# Designing a minibinder against a class 10 pathogenesis-related protein

The target is a class 10 pathogenesis-related protein from the plant Senna tora. Its binding site comprises the strand at its N-terminus, together with a neighbouring loop and helix.

Target sequence: MGVLTFEKEYTSSVPRDKLFNFLTKDYYQLLPKVAKPIHSVEHVGGSLHKINHVSDGERDSMLQKVEAIDEKNYRYKWSIEKGSDFPKNVEKKSFDTTLYEGPNGGSVAKITASYFYKGDIPPTQQEIQSGEDKGNALFKDIESYLTQTN

Starting sequence of the 91-residue binder: MFVTKVTIEGTSDPKLAPYIAMQNLLGEMEKTSDYLLEHPSDDDDDDDDDGKKLSKEERERLLRILKELQEQYEENYRLFLKAAEEEARQQ

Modelled complex:
Amino acid sequence: MGVLTFEKEYTSSVPRDKLFNFLTKDYYQLLPKVAKPIHSVEHVGGSLHKINHVSDGERDSMLQKVEAIDEKNYRYKWSIEKGSDFPKNVEKKSFDTTLYEGPNGGSVAKITASYFYKGDIPPTQQEIQSGEDKGNALFKDIESYLTQTN
Amino acid sequence: MFVTKVTIEGTSDPKLAPYIAMQNLLGEMEKTSDYLLEHPSDDDDDDDDDGKKLSKEERERLLRILKELQEQYEENYRLFLKAAEEEARQQ
């Protein structure tokens, strides 16, 4: 079992408390309203949600799990446990996000994204690029939504 | 979103992890470099009406990120060469 990890950062105009509360409390309820490709979300039990979306004109789904929420430290961990657009040897993607206060009342997100893969060959950049682009687009949609609401 | 580090664990081929890391780092360096070129510095006060320029702090942060990616690329290149030399000695 191998791991390919990207450490990332993003500076947002959204205040840290507002962004953290959305990600940890409102995300699955509001996701279809916030993100165009997502048409429904089903709570399937415990910390698991099924996300129903359109990918390349076809209906698809993914299974997401909330792993940990640390409100004191603004840290949020979650995973995609199942997705049809994973590279063939990838079985899980996990995300470990910590939010910090940023400039002008905004925030900085520091995100560790990990791909867990079988065999000796890590996924290539070409194999992961579409998923990375979709995740980035989702984060921008969240930011746009939160800057329009009080 | 700006990638600041790429790591790979769990490969058995000592050339493969640094090779894949280099390809990812090149891609991320290109993205960050392109962003810097598309968003010039706002040091020049006579062009501040665009609203699209980077602040000094943002530009310095992105330049630090680019430098860190370049250093990681160079380290992975060294690891790749070391592994390739060892493989050639075994043949």

The binder's first strand pairs with the target's through backbone hydrogen bonds. Its first helix rests against target F6, I121 and P122, and its second supplies a salt bridge to target E9. Every structure and outcome described here is a computational prediction, not a measurement.

Each candidate carries mutations in the binder and is compared with the baseline, the best design up to that point.

## 1. S12K

S12K leaves predicted binding about the same, and the baseline stays. Binder S12, in the loop after the strand, forms a hydrogen bond with target D120. Lysine rests against that aspartate instead, and despite their opposite charges no salt bridge appears.

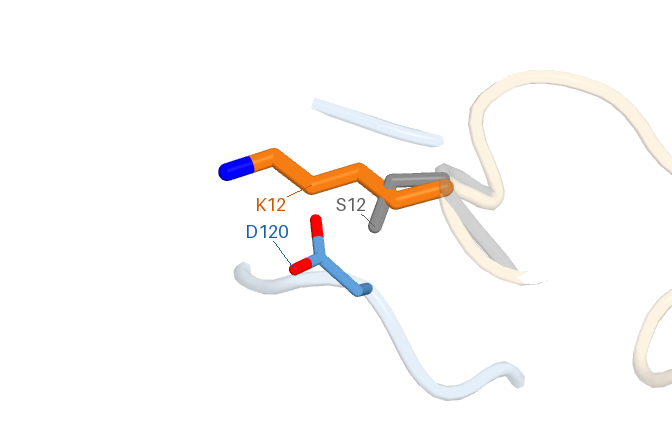
S12K beside target D120, with the old side chain in gray, the new one in orange and target residues in blue. Dashes in these pictures mark polar contacts in a single prediction; the text follows the consensus of the predictions, so the two can differ.

## 2. K5R and Q23H

Together, K5R and Q23H give a predicted loss and are set aside. On the strand, arginine keeps the lysine's backbone bond and packing with target E7. In the first helix, histidine only grazes target Q125, as glutamine does. Binder N24 loses contact with target F6, which may contribute, but neither mutation can be singled out.

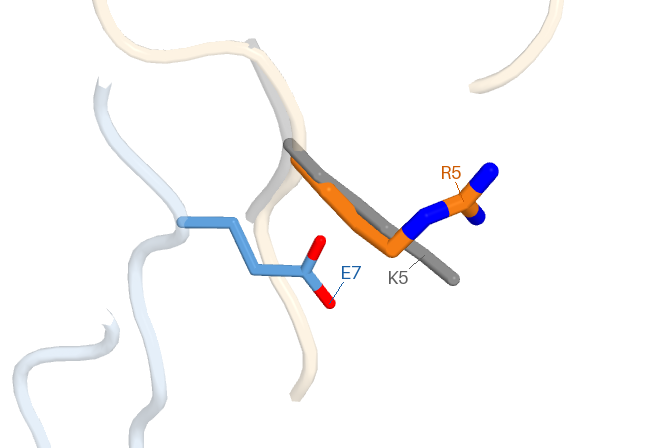
K5R beside target E7.

## 3. E9I

E9I causes a large predicted loss and is dropped. Binder E9 ends the strand, where its backbone forms hydrogen bonds with target V3 and Y117. With isoleucine, the binder cannot be placed reliably on the target. Since both bonds use the main chain, they do not explain why the side chain matters so much.

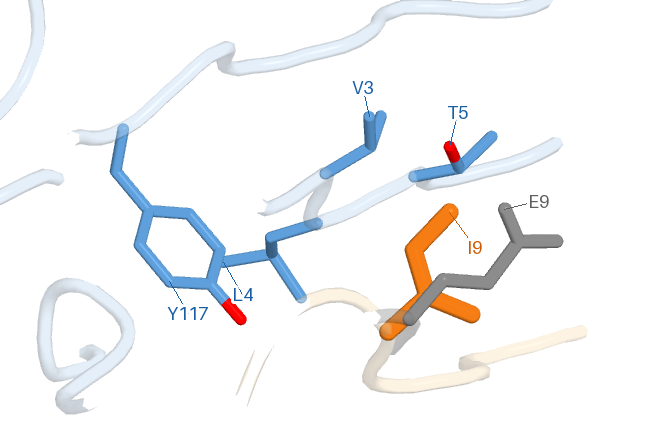
E9I overlaid on the baseline's pose, near target V3, L4, T5 and Y117.

## 4. F2V and L16Y

Combining F2V with L16Y brings a large predicted loss, so neither is kept. Valine preserves the strand's backbone bond to target E9 and adds packing there. In the first helix, tyrosine lies against target I121 and P122 just as leucine does. Binder T11 even gains a hydrogen bond to the backbone of target D120, so the contacts leave this loss unexplained.

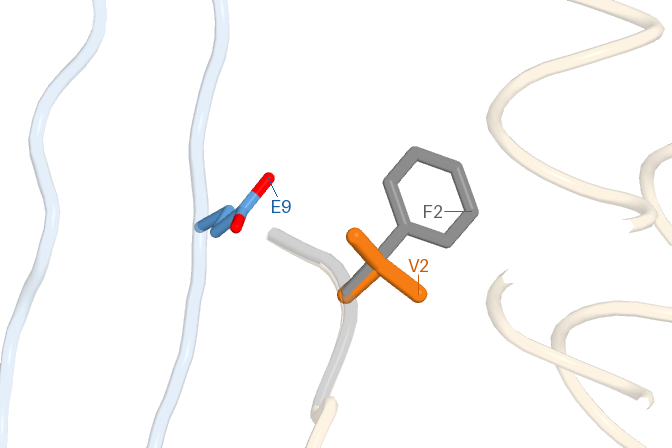
F2V beside target E9.

## 5. S33E

With S33E, the prediction is essentially unchanged, and serine remains. Neither side chain makes a lasting contact with the target from this position in the first helix, which probably explains why the added charge matters little.

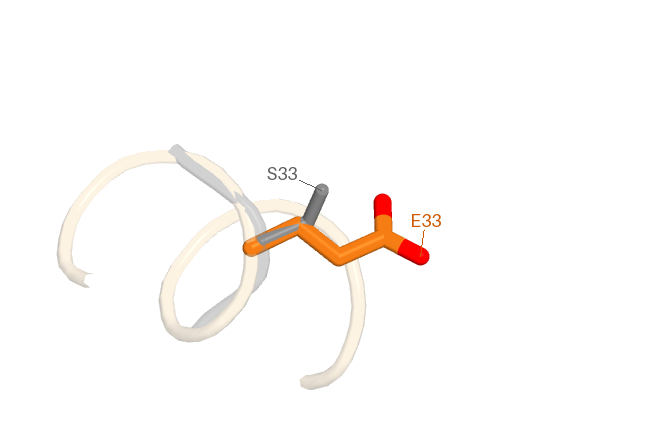
S33E, with no target residue close enough to be drawn.

## 6. V6P and I65L

V6P and I65L produce a large predicted loss and are discarded. In the baseline, binder V6 packs against target F6, while binder I65 in the second helix just brushes target E9. The candidate has no dependable binding pose. Proline is the likelier cause, since it lacks a backbone NH and tends to distort strands, although I65L is not tested separately.

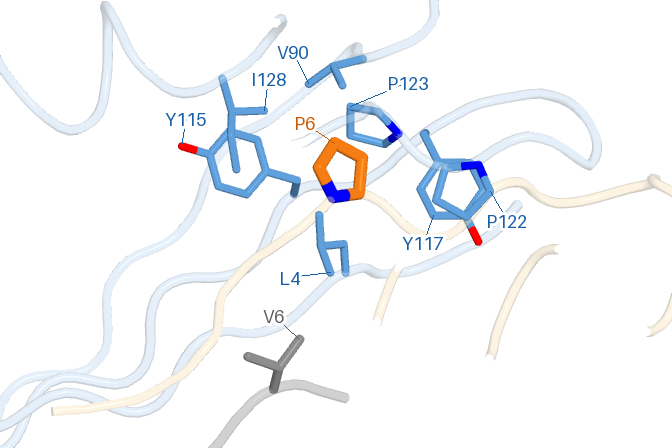
V6P overlaid on the baseline's pose, with target residues including L4, Y117, P122 and I128.

## 7. V6Y

For V6Y, the result is a large predicted loss, and valine stays. Tyrosine retains the contact with target F6 and reaches target L4 too, but binder N24 no longer touches target F6. The ring may crowd the space between the binder's strand and first helix. Touching more of the target need not mean fitting it better.

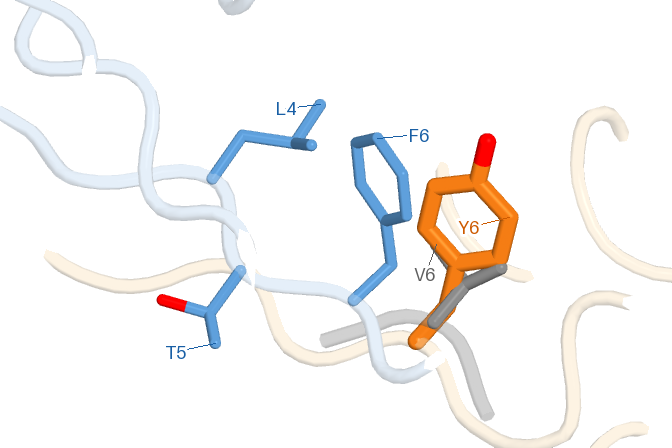
V6Y beside target L4, T5 and F6.

## 8. G27Y and R61H

G27Y with R61H yields a predicted gain, and this candidate becomes the baseline. Binder G27, in the first helix, has no side chain and scarcely reaches target Q125. Tyrosine packs against target Q125 and Q129 and forms a hydrogen bond with the latter. In the second helix, histidine trades the arginine's salt bridge to target E9 for a hydrogen bond and packing.

Covering more of the target's helix is a plausible source of the gain, as is removing a helix-weakening glycine. The two mutations arrive together, however, so neither can take the credit.

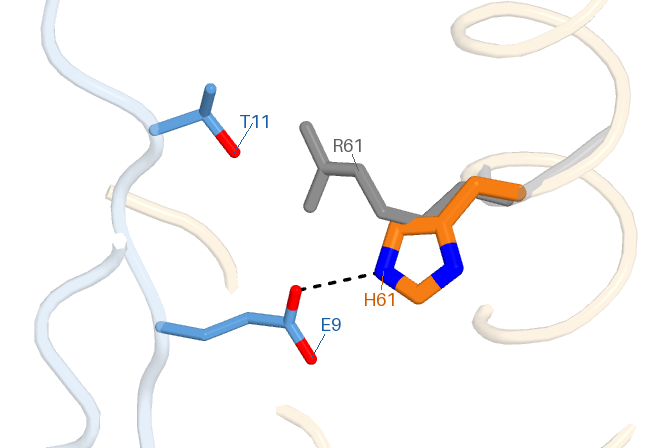
R61H near target E9 and T11.

## 9. F2H and K5G

A candidate carrying F2H and K5G shows a predicted loss and is not retained. Both strand positions keep their backbone bonds, to target E9 and E7 respectively. Glycine, however, gives up the lysine's packing against target E7, and its flexibility may loosen the strand. Histidine could also contribute.

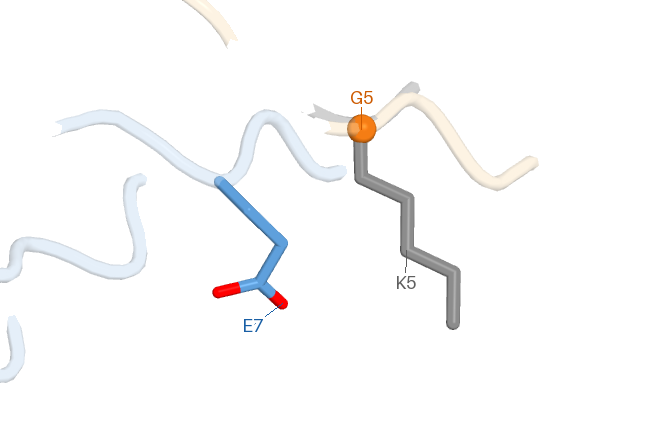
K5G beside target E7.

## 10. T4V and G10N

T4V and G10N lead to a large predicted loss, leaving the baseline in place. Valine resembles threonine in shape but has no hydroxyl. It keeps the strand pairing and packs against target E7 and E9, but the extra hydrogen bond to the backbone of target E7 disappears.

In the loop, asparagine lacks the glycine's light touch on target D120, and binder S12 loses a backbone bond to that residue. Either the missing hydroxyl or an altered loop could be responsible.

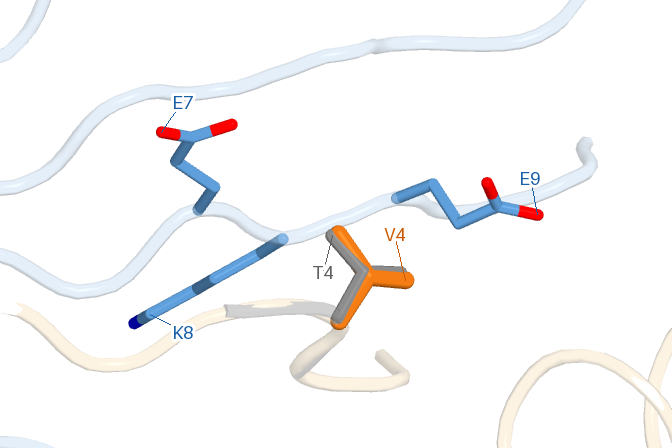
T4V beside target E7, K8 and E9.

## 11. V3T and E9D

Pairing V3T with E9D results in a large predicted loss, and both are rejected. Threonine still contacts target F6, although it brings a polar group to a hydrophobic neighbour. The shorter aspartate keeps the backbone bond to target V3 but loses the one to target Y117. Binder I65 also loses its packing against target E9. Preserving the charge at binder position 9 may not be enough, though V3T clouds that inference.

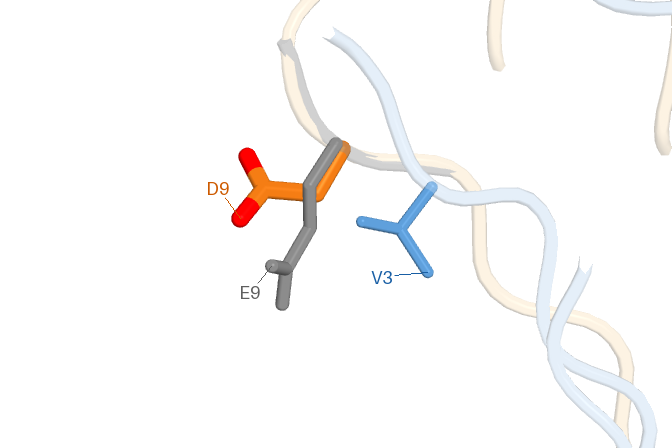
E9D beside target V3.

## 12. K5G and S12K

When K5G is combined with S12K, a large predicted loss follows, and the baseline stands. Glycine again forfeits packing against target E7. Lysine loses both of the serine's hydrogen bonds to target D120 and finds no steady replacement.

The whole binder shifts, breaking the contacts of binder M1 with target F139, binder E9 with target Y117, and binder I65 with target E9. S12K alone is tolerated in the starting design, but it may be costlier here if glycine has weakened the strand.

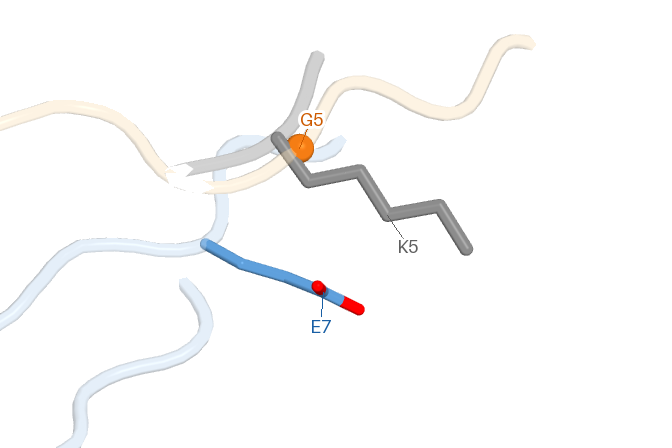
K5G and its neighbour, target E7.

## 13. E9V

E9V incurs a large predicted loss and is not adopted. The baseline bonds to target V3 and Y117 through the backbone at this position, whereas the valine candidate has no reliable placement. Valine and isoleucine usually suit strands, so their shared result suggests that this strand end disfavours branched, hydrophobic side chains or needs something that glutamate provides.

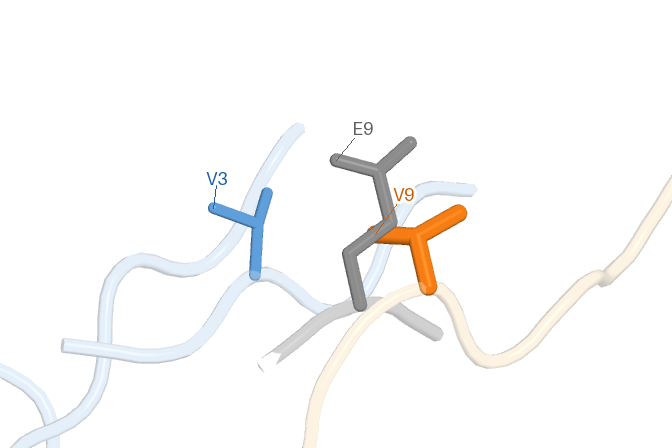
E9V overlaid on the baseline's pose, near target V3.

## 14. N24H

N24H delivers a predicted gain and is carried forward as the baseline. From the first helix, asparagine packs only against target F6. Histidine also reaches target L4, T124, Q125 and I128, and forms a hydrogen bond with the backbone of target P123. Its flat, polar ring seems well suited to a recess that offers both hydrophobic surface and a backbone partner.

Elsewhere, binder D13 gains a backbone bond to target D120. Binder M1 loses contact with target N136, and binder E9 loses its bond to target Y117, so that bond appears dispensable here.

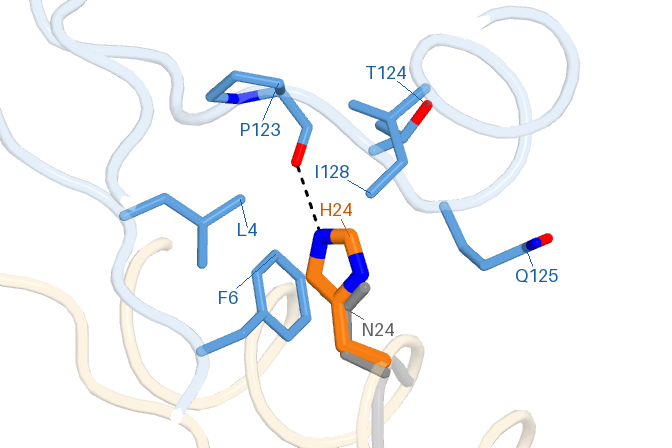
N24H among target L4, F6, P123, T124, Q125 and I128.

## 15. H61K and I65M

H61K and I65M amount to no clear predicted change, so the baseline is kept. Lysine replaces the histidine's hydrogen bond to target E9 with a salt bridge, and methionine packs against that glutamate as isoleucine does. Binder T4 loses its packing there. The second helix seems able to meet this residue in more than one way.

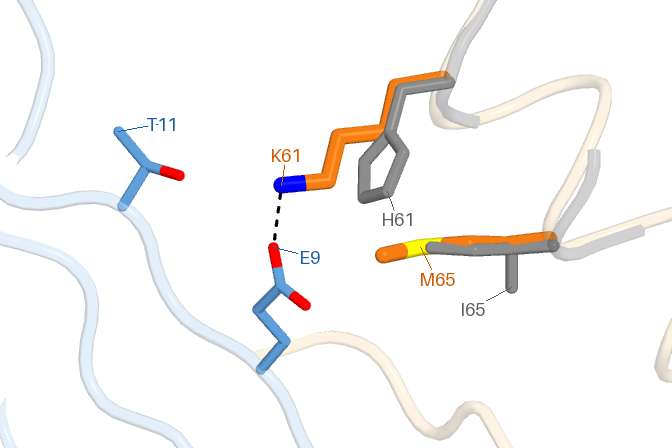
H61K and I65M near target E9 and T11.

## What the target wants from a binder

The best design is candidate 14, which carries N24H, G27Y and R61H. It shows a predicted gain over the start, and its interface is modelled with confidence.

Final sequence: MFVTKVTIEGTSDPKLAPYIAMQHLLYEMEKTSDYLLEHPSDDDDDDDDDGKKLSKEEREHLLRILKELQEQYEENYRLFLKAAEEEARQQ

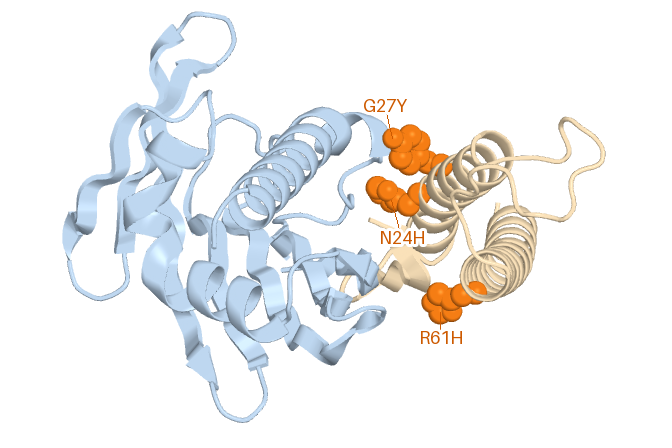
The final complex, with the target in pale blue, the binder in pale orange and side chains that differ from the start as orange spheres.

The predictions favor an intact binder strand paired with target V3, T5, E7 and E9. Along it, they favor compact V6 against target F6 and glutamate at position 9. Binder F2, V3, T4 and K5 are best retained, although the evidence comes only from paired mutations. Binder M1, I8 and I20 supply hydrophobic packing but are never varied.

In the first helix, the clearest preference is for histidine at position 24, between the target's strand and helix. Binder Y27 against target Q125 is also favored, at least alongside H61. Near target E9, the second helix accepts either H61 with I65 or K61 with M65. The binder's loop holds target D120 through hydrogen bonds from residues 11 to 13.

The predictions argue against tyrosine at binder position 6, against isoleucine or valine at position 9, and, less directly, against proline or glycine within the pairing strand.